Changing a minibinder against a four-helix bundle protein

The target is a four-helix bundle protein from Persicimonas caeni.

Target sequence: MLGHEKLEVYGVALEFFALTSGTLEAIPRGHSKLKDQLDRASTSIMLNIAEGAGKRLPADKANFYTIARGSAFESAAVYDALQVRRLISDHDHEQGKWLLKRVVSMLNSMILNRVAQQ

Starting binder sequence: MEELTEEERELLRKLLRLAPDARKYVVKVIERKRREGASEDEVAQKVRLKDALEDVYDMFEAELNA

Here is the predicted structure of the unmutated complex.
């Protein structure tokens, strides 16, 4: 069993994906490029976590978790852009950034654990 | 096999509520993109996510009810 690590990271990523899905639906018509960027980046977080969890070798796991982390940084940047353009509320911006900080924190630990071999 | 803590059980219950909603959203996105003429390559990532959410739900349910 993968234990607590897999359960927690999937859970936070799923919470972020759910928040983002609602946020995207609330954005006015137009803004296709930003919407598509966020949609792709939030999807990539989930998929790369799942890919990494399925790999046997620690180095392979770390590679996918690194990609997921990059997608989390991209998602954060898009949330900032949406806030600057006043397309999302300050509350949704704060919630999204909070969840992304948690995702990145967990991915950092998961990457380090695979590199360190402990 | 490890016993779940109460915190882990609460997290699993939350995730069991969220995953079906997320899957429904992903299905809606796929259907919309196909109606708009998207190729299978354009929706492939979303299809993979739809399937992964289904697998994750089954895993969470099995962990909670084991």
């Amino acid at each position: 069993m993968l234990g607590h690590e897999k359960l927690e990271v999937y859970g936070v990523a799923l919470e972020f994906f759910a928040l983002t899905s609602g946020t995207l639906e609330a954005i006015p018509r137009g803004h296709s490029k930003l919407k598509d960027q966020l949609d792709r980046a939030s999807t990539s977080i989930m998929l790369n976590i799942a890919e990494g969890a399925g790999k046997r070798l620690p180095a392979d796991k770390a590679n996918f978790y690194t990609i997921a982390r990059g997608s989390a940084f991209e998602s954060a940047a898009v949330y900032d852009a949406l806030q600057v353009r006043r397309l999302i509320s300050d509350h949704d911006h704060e919630q999204g950034k909070w969840l992304l900080k948690r995702v990145v924190s967990m991915l950092n630990s998961m990457i380090l654990n695979r590199v360190a071999q402990q | 096999m490890e016993e779940l803590t109460e915190e882990e059980r609460e997290l699993l219950r939350k995730l069991l509520r969220l995953a079906p909603d997320a899957r429904k959203y992903v299905v809606k996105v796929i259907e919309r993109k196909r109606r708009e003429g998207a190729s299978e390559d354009e929706v492939a990532q979303k299809v993979r996510l739809k399937d992964a959410l289904e697998d994750v739900y089954d895993m969470f349910e099995a962990e909670l009810n084991a």

All structures and effects on binding described here are computed predictions, and none has been measured.

Q: The starting binder is the first parent, the design a mutant has to beat. What does M59E do in its second helix?

A: The change is expected to reduce affinity greatly. Binder Met59 lies against the target's Lys6 and Tyr10, and with glutamate there the mutant has no reliable binding pose. A charged group may be a poor substitute for methionine beside the aromatic ring. The parent stays.

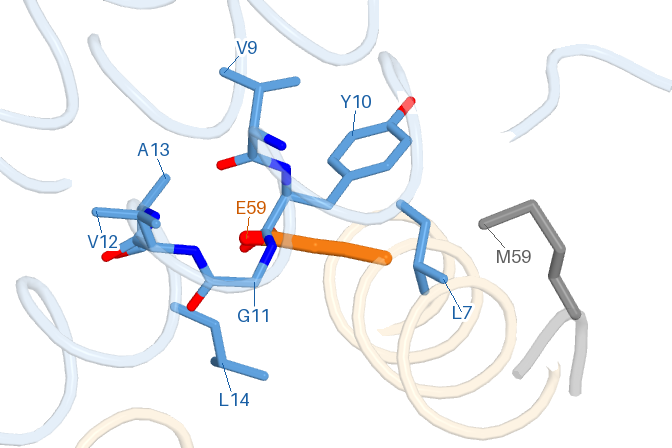
M59E laid onto the parent's pose near target Leu7, Tyr10 and Leu14, with the old side chain gray, the new one orange and target residues blue. Here and below, any dashes link polar atoms that lie close in one sampled model; the discussion ignores those that don't recur across predictions.

Q: What about A19L, in the binder's first helix?

A: This mutant comes out ahead in the prediction. Ala19 hardly reaches target Leu14, whereas leucine rests against it, probably filling a hydrophobic gap. Elsewhere, binder Leu15 moves from target Gly11 to Tyr10, Leu53 meets target Met46, and Lys33 forms a salt bridge with target Asp39. A19L is carried forward.

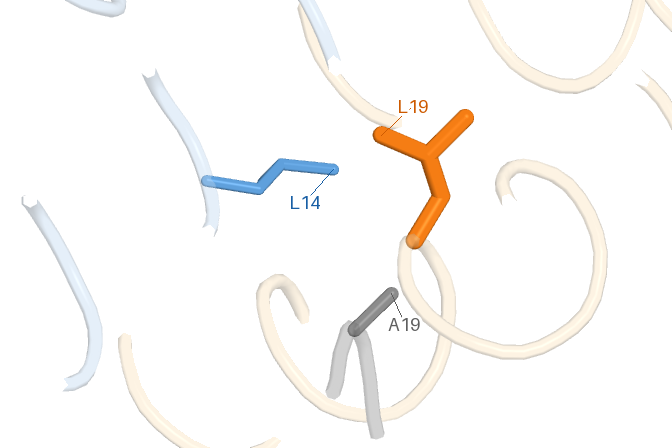
A19L beside target Leu14.

Q: How does L12F, also in the first helix, compare with this parent?

A: The predicted effect is strongly negative. Both leucine and phenylalanine touch target Leu7, while nearby contacts shuffle and binder Leu53 loses target Met46. The ring may be too bulky, but the contacts do not clearly explain so large a drop.

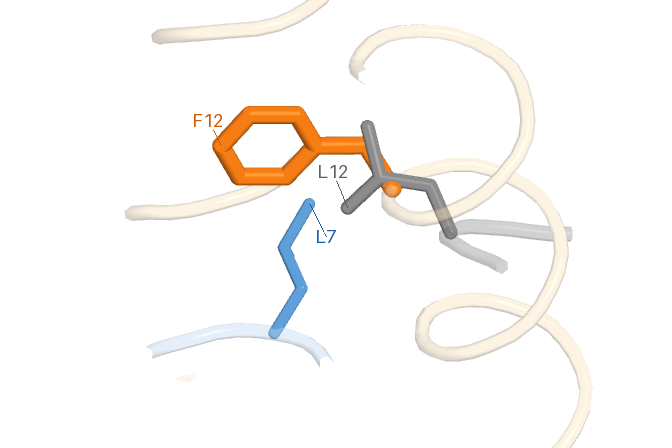
L12F beside target Leu7.

Q: What happens with E8T/Q45W, one change in each helix?

A: The pair falls far behind in the prediction. Binder Glu8 lies against target His4 and Leu7; the shorter threonine only hydrogen-bonds to His4. Binder Gln45 touches target Thr43 and hydrogen-bonds to the backbone of Arg40; tryptophan gives up both to lean on Arg40 and Ser44. Either change could be responsible.

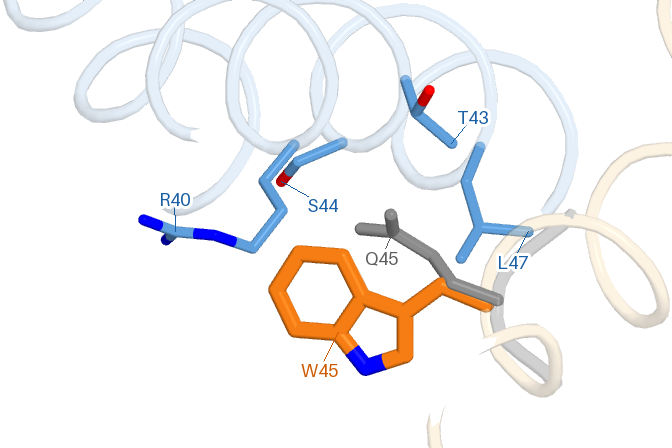
Q45W among target Arg40, Thr43, Ser44 and Leu47.

Q: How does L53I/F60Y fare in the second helix?

A: A large reduction in affinity is expected. The beta-branched isoleucine at binder position 53 loses leucine's contact with target Met46 and only grazes Tyr10. Tyr60 keeps phenylalanine's contacts with target Leu7 and Tyr10 and adds Leu2. The salt bridge from binder Lys33 to target Asp39 also disappears. The two changes cannot be judged separately.

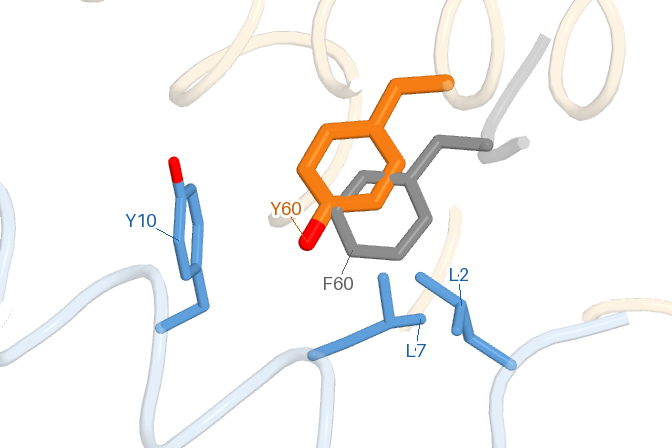
F60Y with target Leu2, Leu7 and Tyr10.

Q: What follows from K33L, in the first helix?

A: Its predicted effect is negative, and large. Binder Lys33 pairs with target Asp39, while leucine finds no lasting partner. Losing that salt bridge is the likely cause, since a hydrocarbon side chain has little to offer a carboxylate.

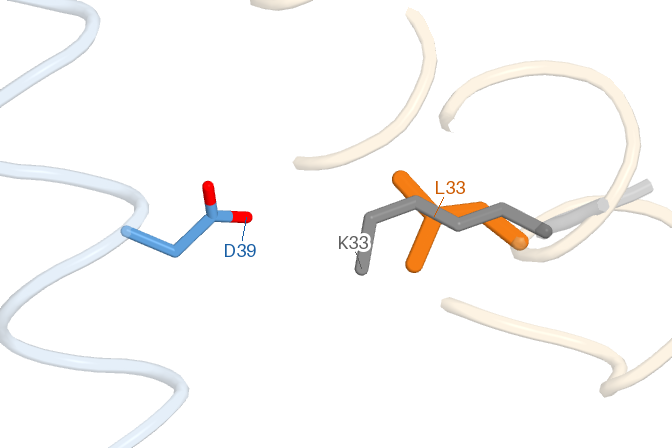
K33L near target Asp39.

Q: And L49R, in the second helix?

A: The mutant comes out far behind in the prediction. Binder Leu49 nestles among target Phe17, Thr43, Met46 and Leu47, and with arginine no dependable pose emerges. Burying a long, charged side chain in this mostly nonpolar patch is probably costly.

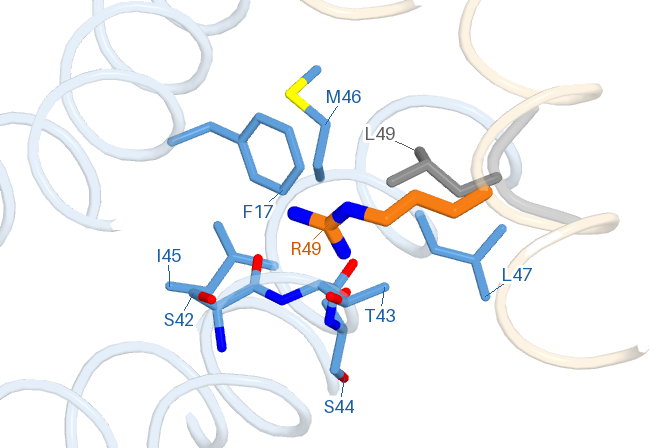
L49R laid onto the parent's pose, near target Phe17, Thr43, Met46 and Leu47.

Q: What is the effect of L19K/Q45S?

A: Together they are expected to reduce affinity sharply, and the complex becomes uncertain. Lysine puts a charge where binder Leu19 meets target Leu14. Serine may be too short to replace Gln45 against target Thr43 and the Arg40 backbone. Both are plausible causes.

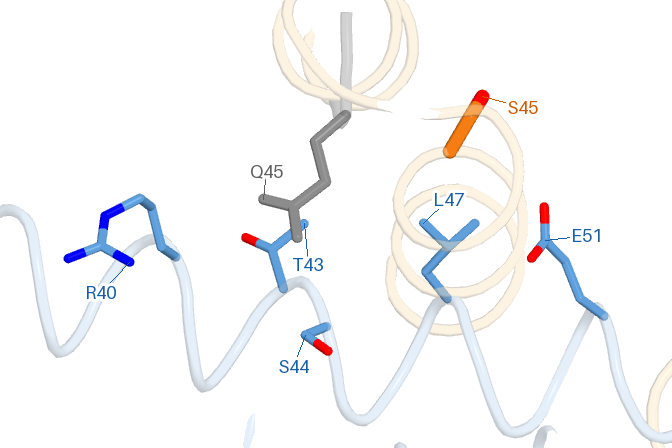
Q45S laid onto the parent's pose, near target Arg40, Thr43 and Ser44.

Q: What if two second-helix leucines become valines, in L49V/L53V?

A: The predicted effect is heavily negative, with no trustworthy pose. In the parent, binder Leu49 covers the patch around target Phe17 and Met46, and Leu53 also touches Met46. Valine is still hydrophobic, but it is shorter and less comfortable in a helix, so reach or helix stability may suffer.

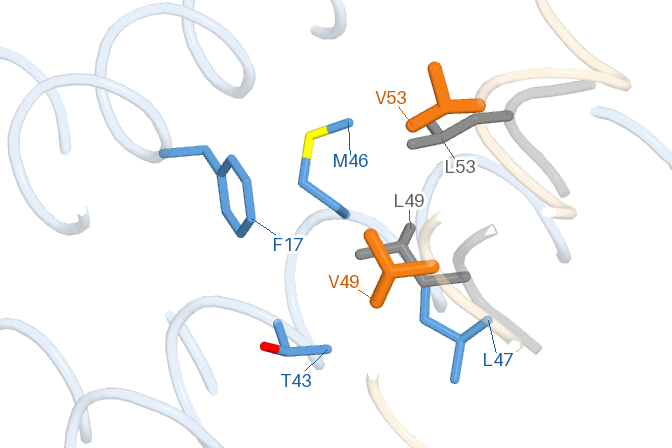
L49V/L53V with target Phe17, Thr43, Met46 and Leu47.

Q: What does M59E do on the parent that carries A19L?

A: This time it is expected to enhance affinity. In this parent, binder Met59 merely brushes target Ala53, so there is little to lose, and glutamate gains a salt bridge with target Lys6. Binder Leu18 picks up target Leu14, while Leu53 lets go of Met46. Leu19 seems to have altered the fit enough for the same change to have the opposite effect. M59E is kept.

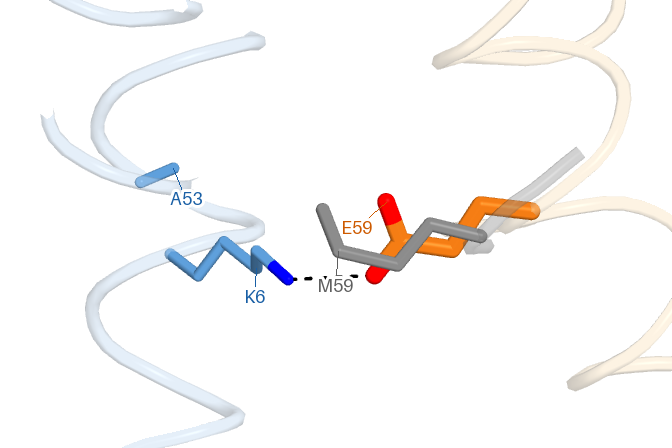
M59E with target Lys6 and Ala53.

Q: How does V56A/E63A, near the end of the second helix, compare?

A: It comes out ahead in the prediction. Binder Val56 rests on target Tyr10, which alanine scarcely reaches, and position 63 has no persistent target contact either way. Binder Phe60 gains a contact with target Lys6. The alanines may favor the helix or let it settle closer, though neither can be credited alone. Both join the parent.

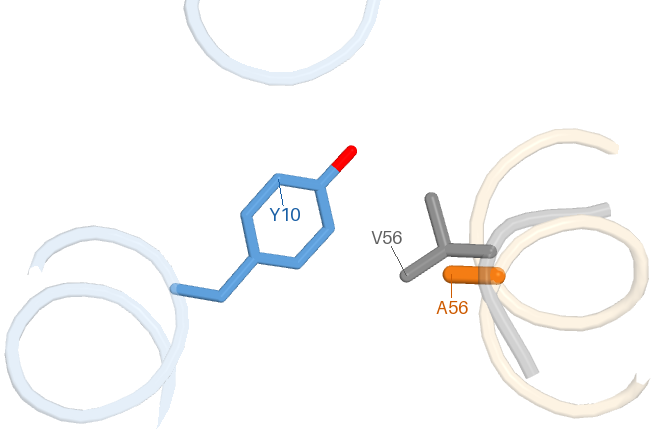
V56A beside target Tyr10.

Q: What comes of L49F/F60Y?

A: The predicted effect is negative. Binder Phe49 retains leucine's contacts with target Phe17, Thr43 and Met46 and adds Leu47. Tyr60 stays on target Leu7 and Tyr10, reaches Leu2 and hydrogen-bonds to Lys6. Elsewhere, binder Leu15 loses target Leu7, and Lys28 replaces Tyr25 and Arg32 in bonding to target Glu25. The larger side chains may shift the binder, offsetting their new contacts.

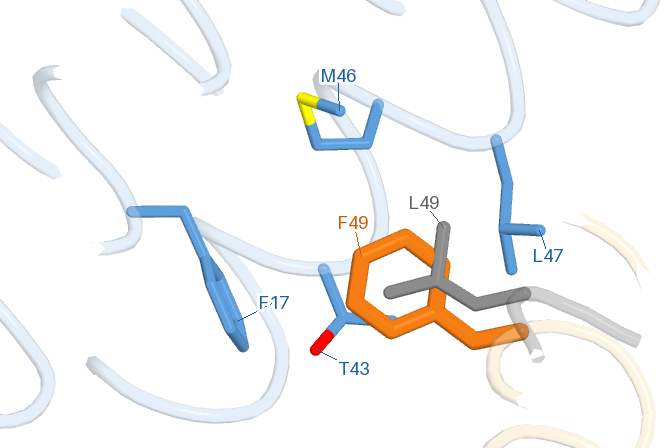
L49F among target Phe17, Thr43, Met46 and Leu47.

Q: Where does R48F/E59Q stand against the parent?

A: It lands far behind in the prediction. Phenylalanine at binder position 48 touches target Leu47, as arginine does. Neutral Gln59 loses glutamate's salt bridge with target Lys6, and binder Phe60 loses Lys6 too. The missing charge is a reasonable suspect, but the ring may contribute, and the bonds to target Glu25 also rearrange.

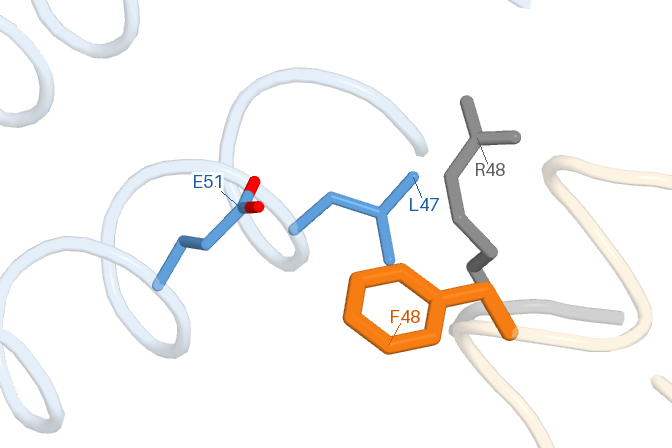
R48F near target Leu47 and Glu51.

Q: What about R48K on its own?

A: Predicted affinity is essentially unchanged. Lysine lies on target Leu47 just as binder Arg48 does, suggesting that the hydrocarbon stem of either will serve. Binder Gln45 loses target Thr43 at no evident cost. The parent keeps arginine.

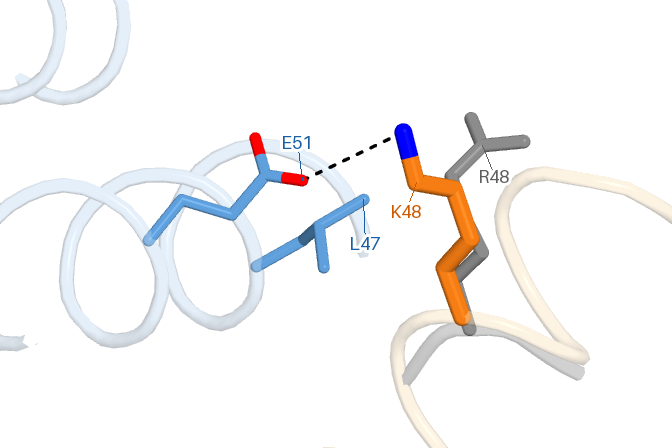
R48K near target Leu47 and Glu51.

Q: How does E8I/E59Q fare?

A: It is expected to reduce affinity severely, and no convincing pose is found. The mutant replaces binder Glu8, which touches target Leu7, and removes the charge that pairs Glu59 with target Lys6. Both mutants with Gln59 fare badly, but so do both that alter Glu8, so the cause remains open.

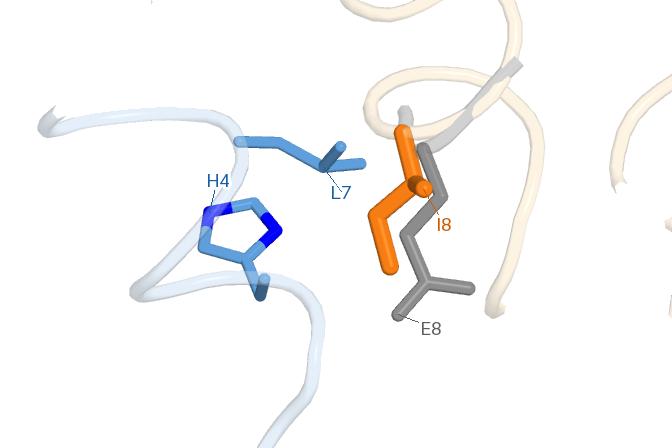
E8I laid onto the parent's pose, near target His4 and Leu7.

Q: What does L15V do in the first helix?

A: The prediction puts it about level with the parent. Binder Leu15 spans target Leu7 and Tyr10, while valine reaches only Tyr10. Binder Phe60 also loses Leu7, and Tyr25 its hydrogen bond to target Glu25. A smaller hydrophobic residue appears adequate here, but leucine stays.

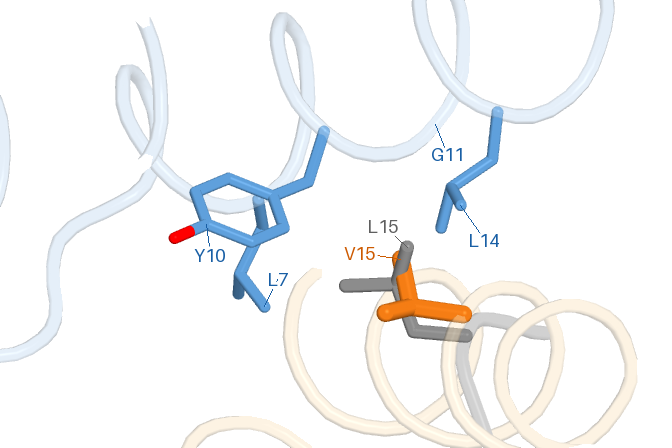
L15V among target Leu7, Tyr10, Gly11 and Leu14.

Q: What is the result of E59Y?

A: The mutant comes out behind in the prediction. Tyrosine trades the binder's salt bridge with target Lys6 for a contact with target Leu2, and binder Phe60 slips off Lys6. As a single change, it gives clearer evidence that this parent benefits from a negative charge at position 59.

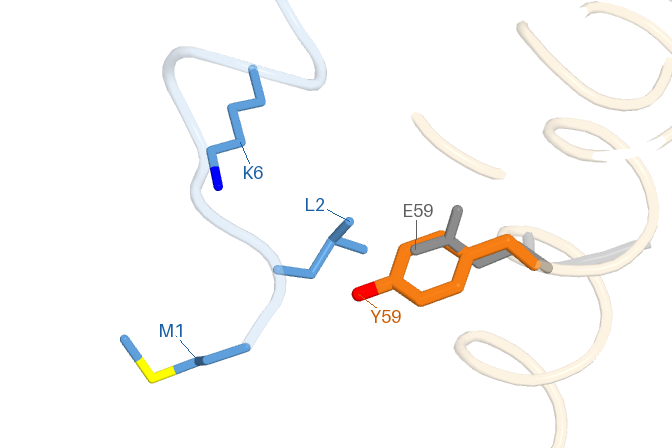
E59Y with target Met1, Leu2 and Lys6.

Q: How does R48I compare?

A: The predicted effect is roughly neutral. Isoleucine maintains the contact with target Leu47, so binder position 48 apparently needs no charge. Binder Lys28 again takes over bonding to target Glu25 from Tyr25 and Arg32, which suggests that this exchange is itself harmless. The change is not kept.

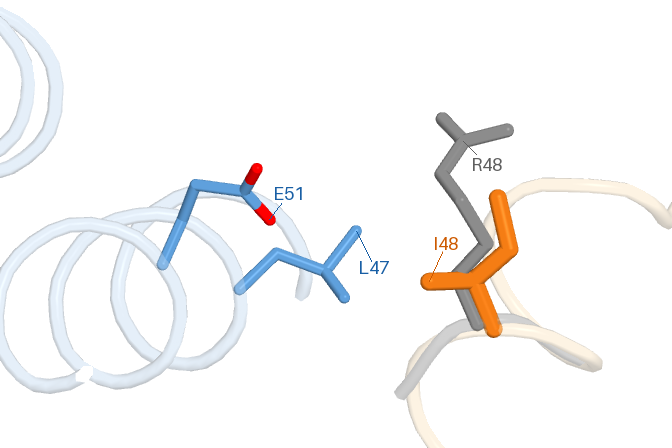
R48I near target Leu47 and Glu51.

Q: What happens with L11F, in the first helix?

A: Affinity is expected to stay about the same. Binder Leu11 touches target Leu7, and phenylalanine extends to Gly11, Val12 and Glu15 as well. However, binder Leu15 moves off target Leu7 and Tyr10, and the Glu8 residues of the two chains bring their like charges close. Gains and losses may cancel, and the parent stands.

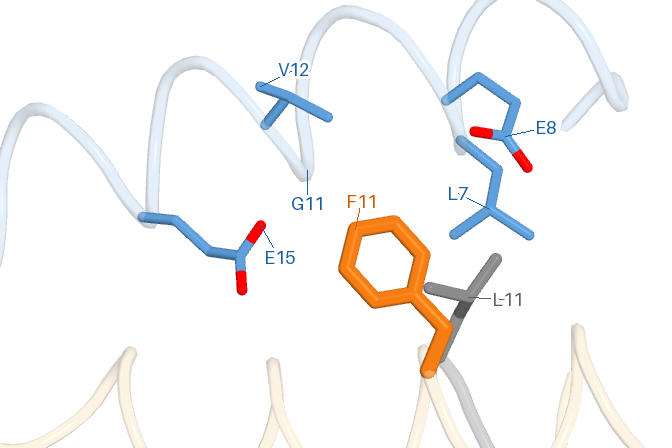
L11F with target Leu7, Glu8, Gly11, Val12 and Glu15, the old binder laid onto the new pose.

The best design overall is A19L/V56A/M59E/E63A, which comes out far ahead of the starting binder in the prediction and has a confidently modelled interface.

Final binder sequence: MEELTEEERELLRKLLRLLPDARKYVVKVIERKRREGASEDEVAQKVRLKDALEDAYDEFEAALNA

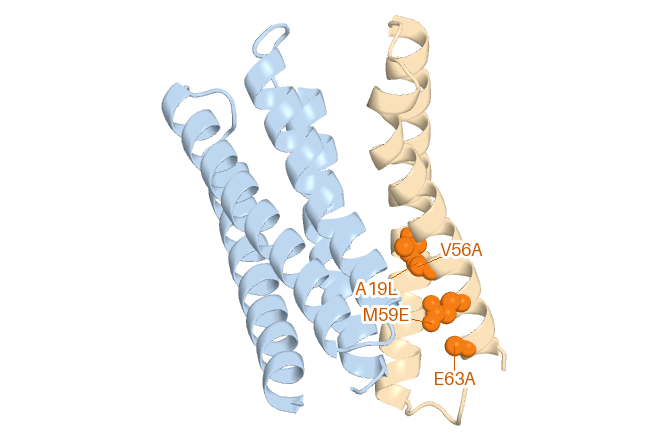
The final complex, with the target pale blue, the binder pale orange and the side chains that differ from the start as orange spheres.

The predictions favor hydrophobic side chains of fitting size along the target's nonpolar face. Binder Leu11, Leu12, Leu15 and Phe60 gather around target Leu7 and Tyr10, Leu18 and Leu19 cover target Leu14, and Ala22, Tyr25 and Val26 meet target Phe17. Binder Leu49 occupies the patch formed by target Phe17, Thr43 and Met46. Leucine is preferred to alanine at position 19, and no tested replacement for Leu49 helps.

Around this face, the predictions favor complementary charges. The best supported are binder Lys33 opposite target Asp39 and, with Leu19 in place, binder Glu59 opposite target Lys6. The model also pairs binder Lys14, Arg32 and Lys46 with target Glu15, Glu25 and Asp39, respectively. The two alanines at binder positions 56 and 63 are favored as a pair, and there is latitude for phenylalanine at 11, valine at 15, and lysine or isoleucine at 48.

The predictions argue against arginine at binder position 49, phenylalanine at 12, and removing the charge at 33 or 59. Mutants that replace Glu8, Gln45 or Leu53, or introduce Tyr60, also fall behind, though always alongside another change. Against this target, the predictions favor a close fit and well-placed charges over added bulk.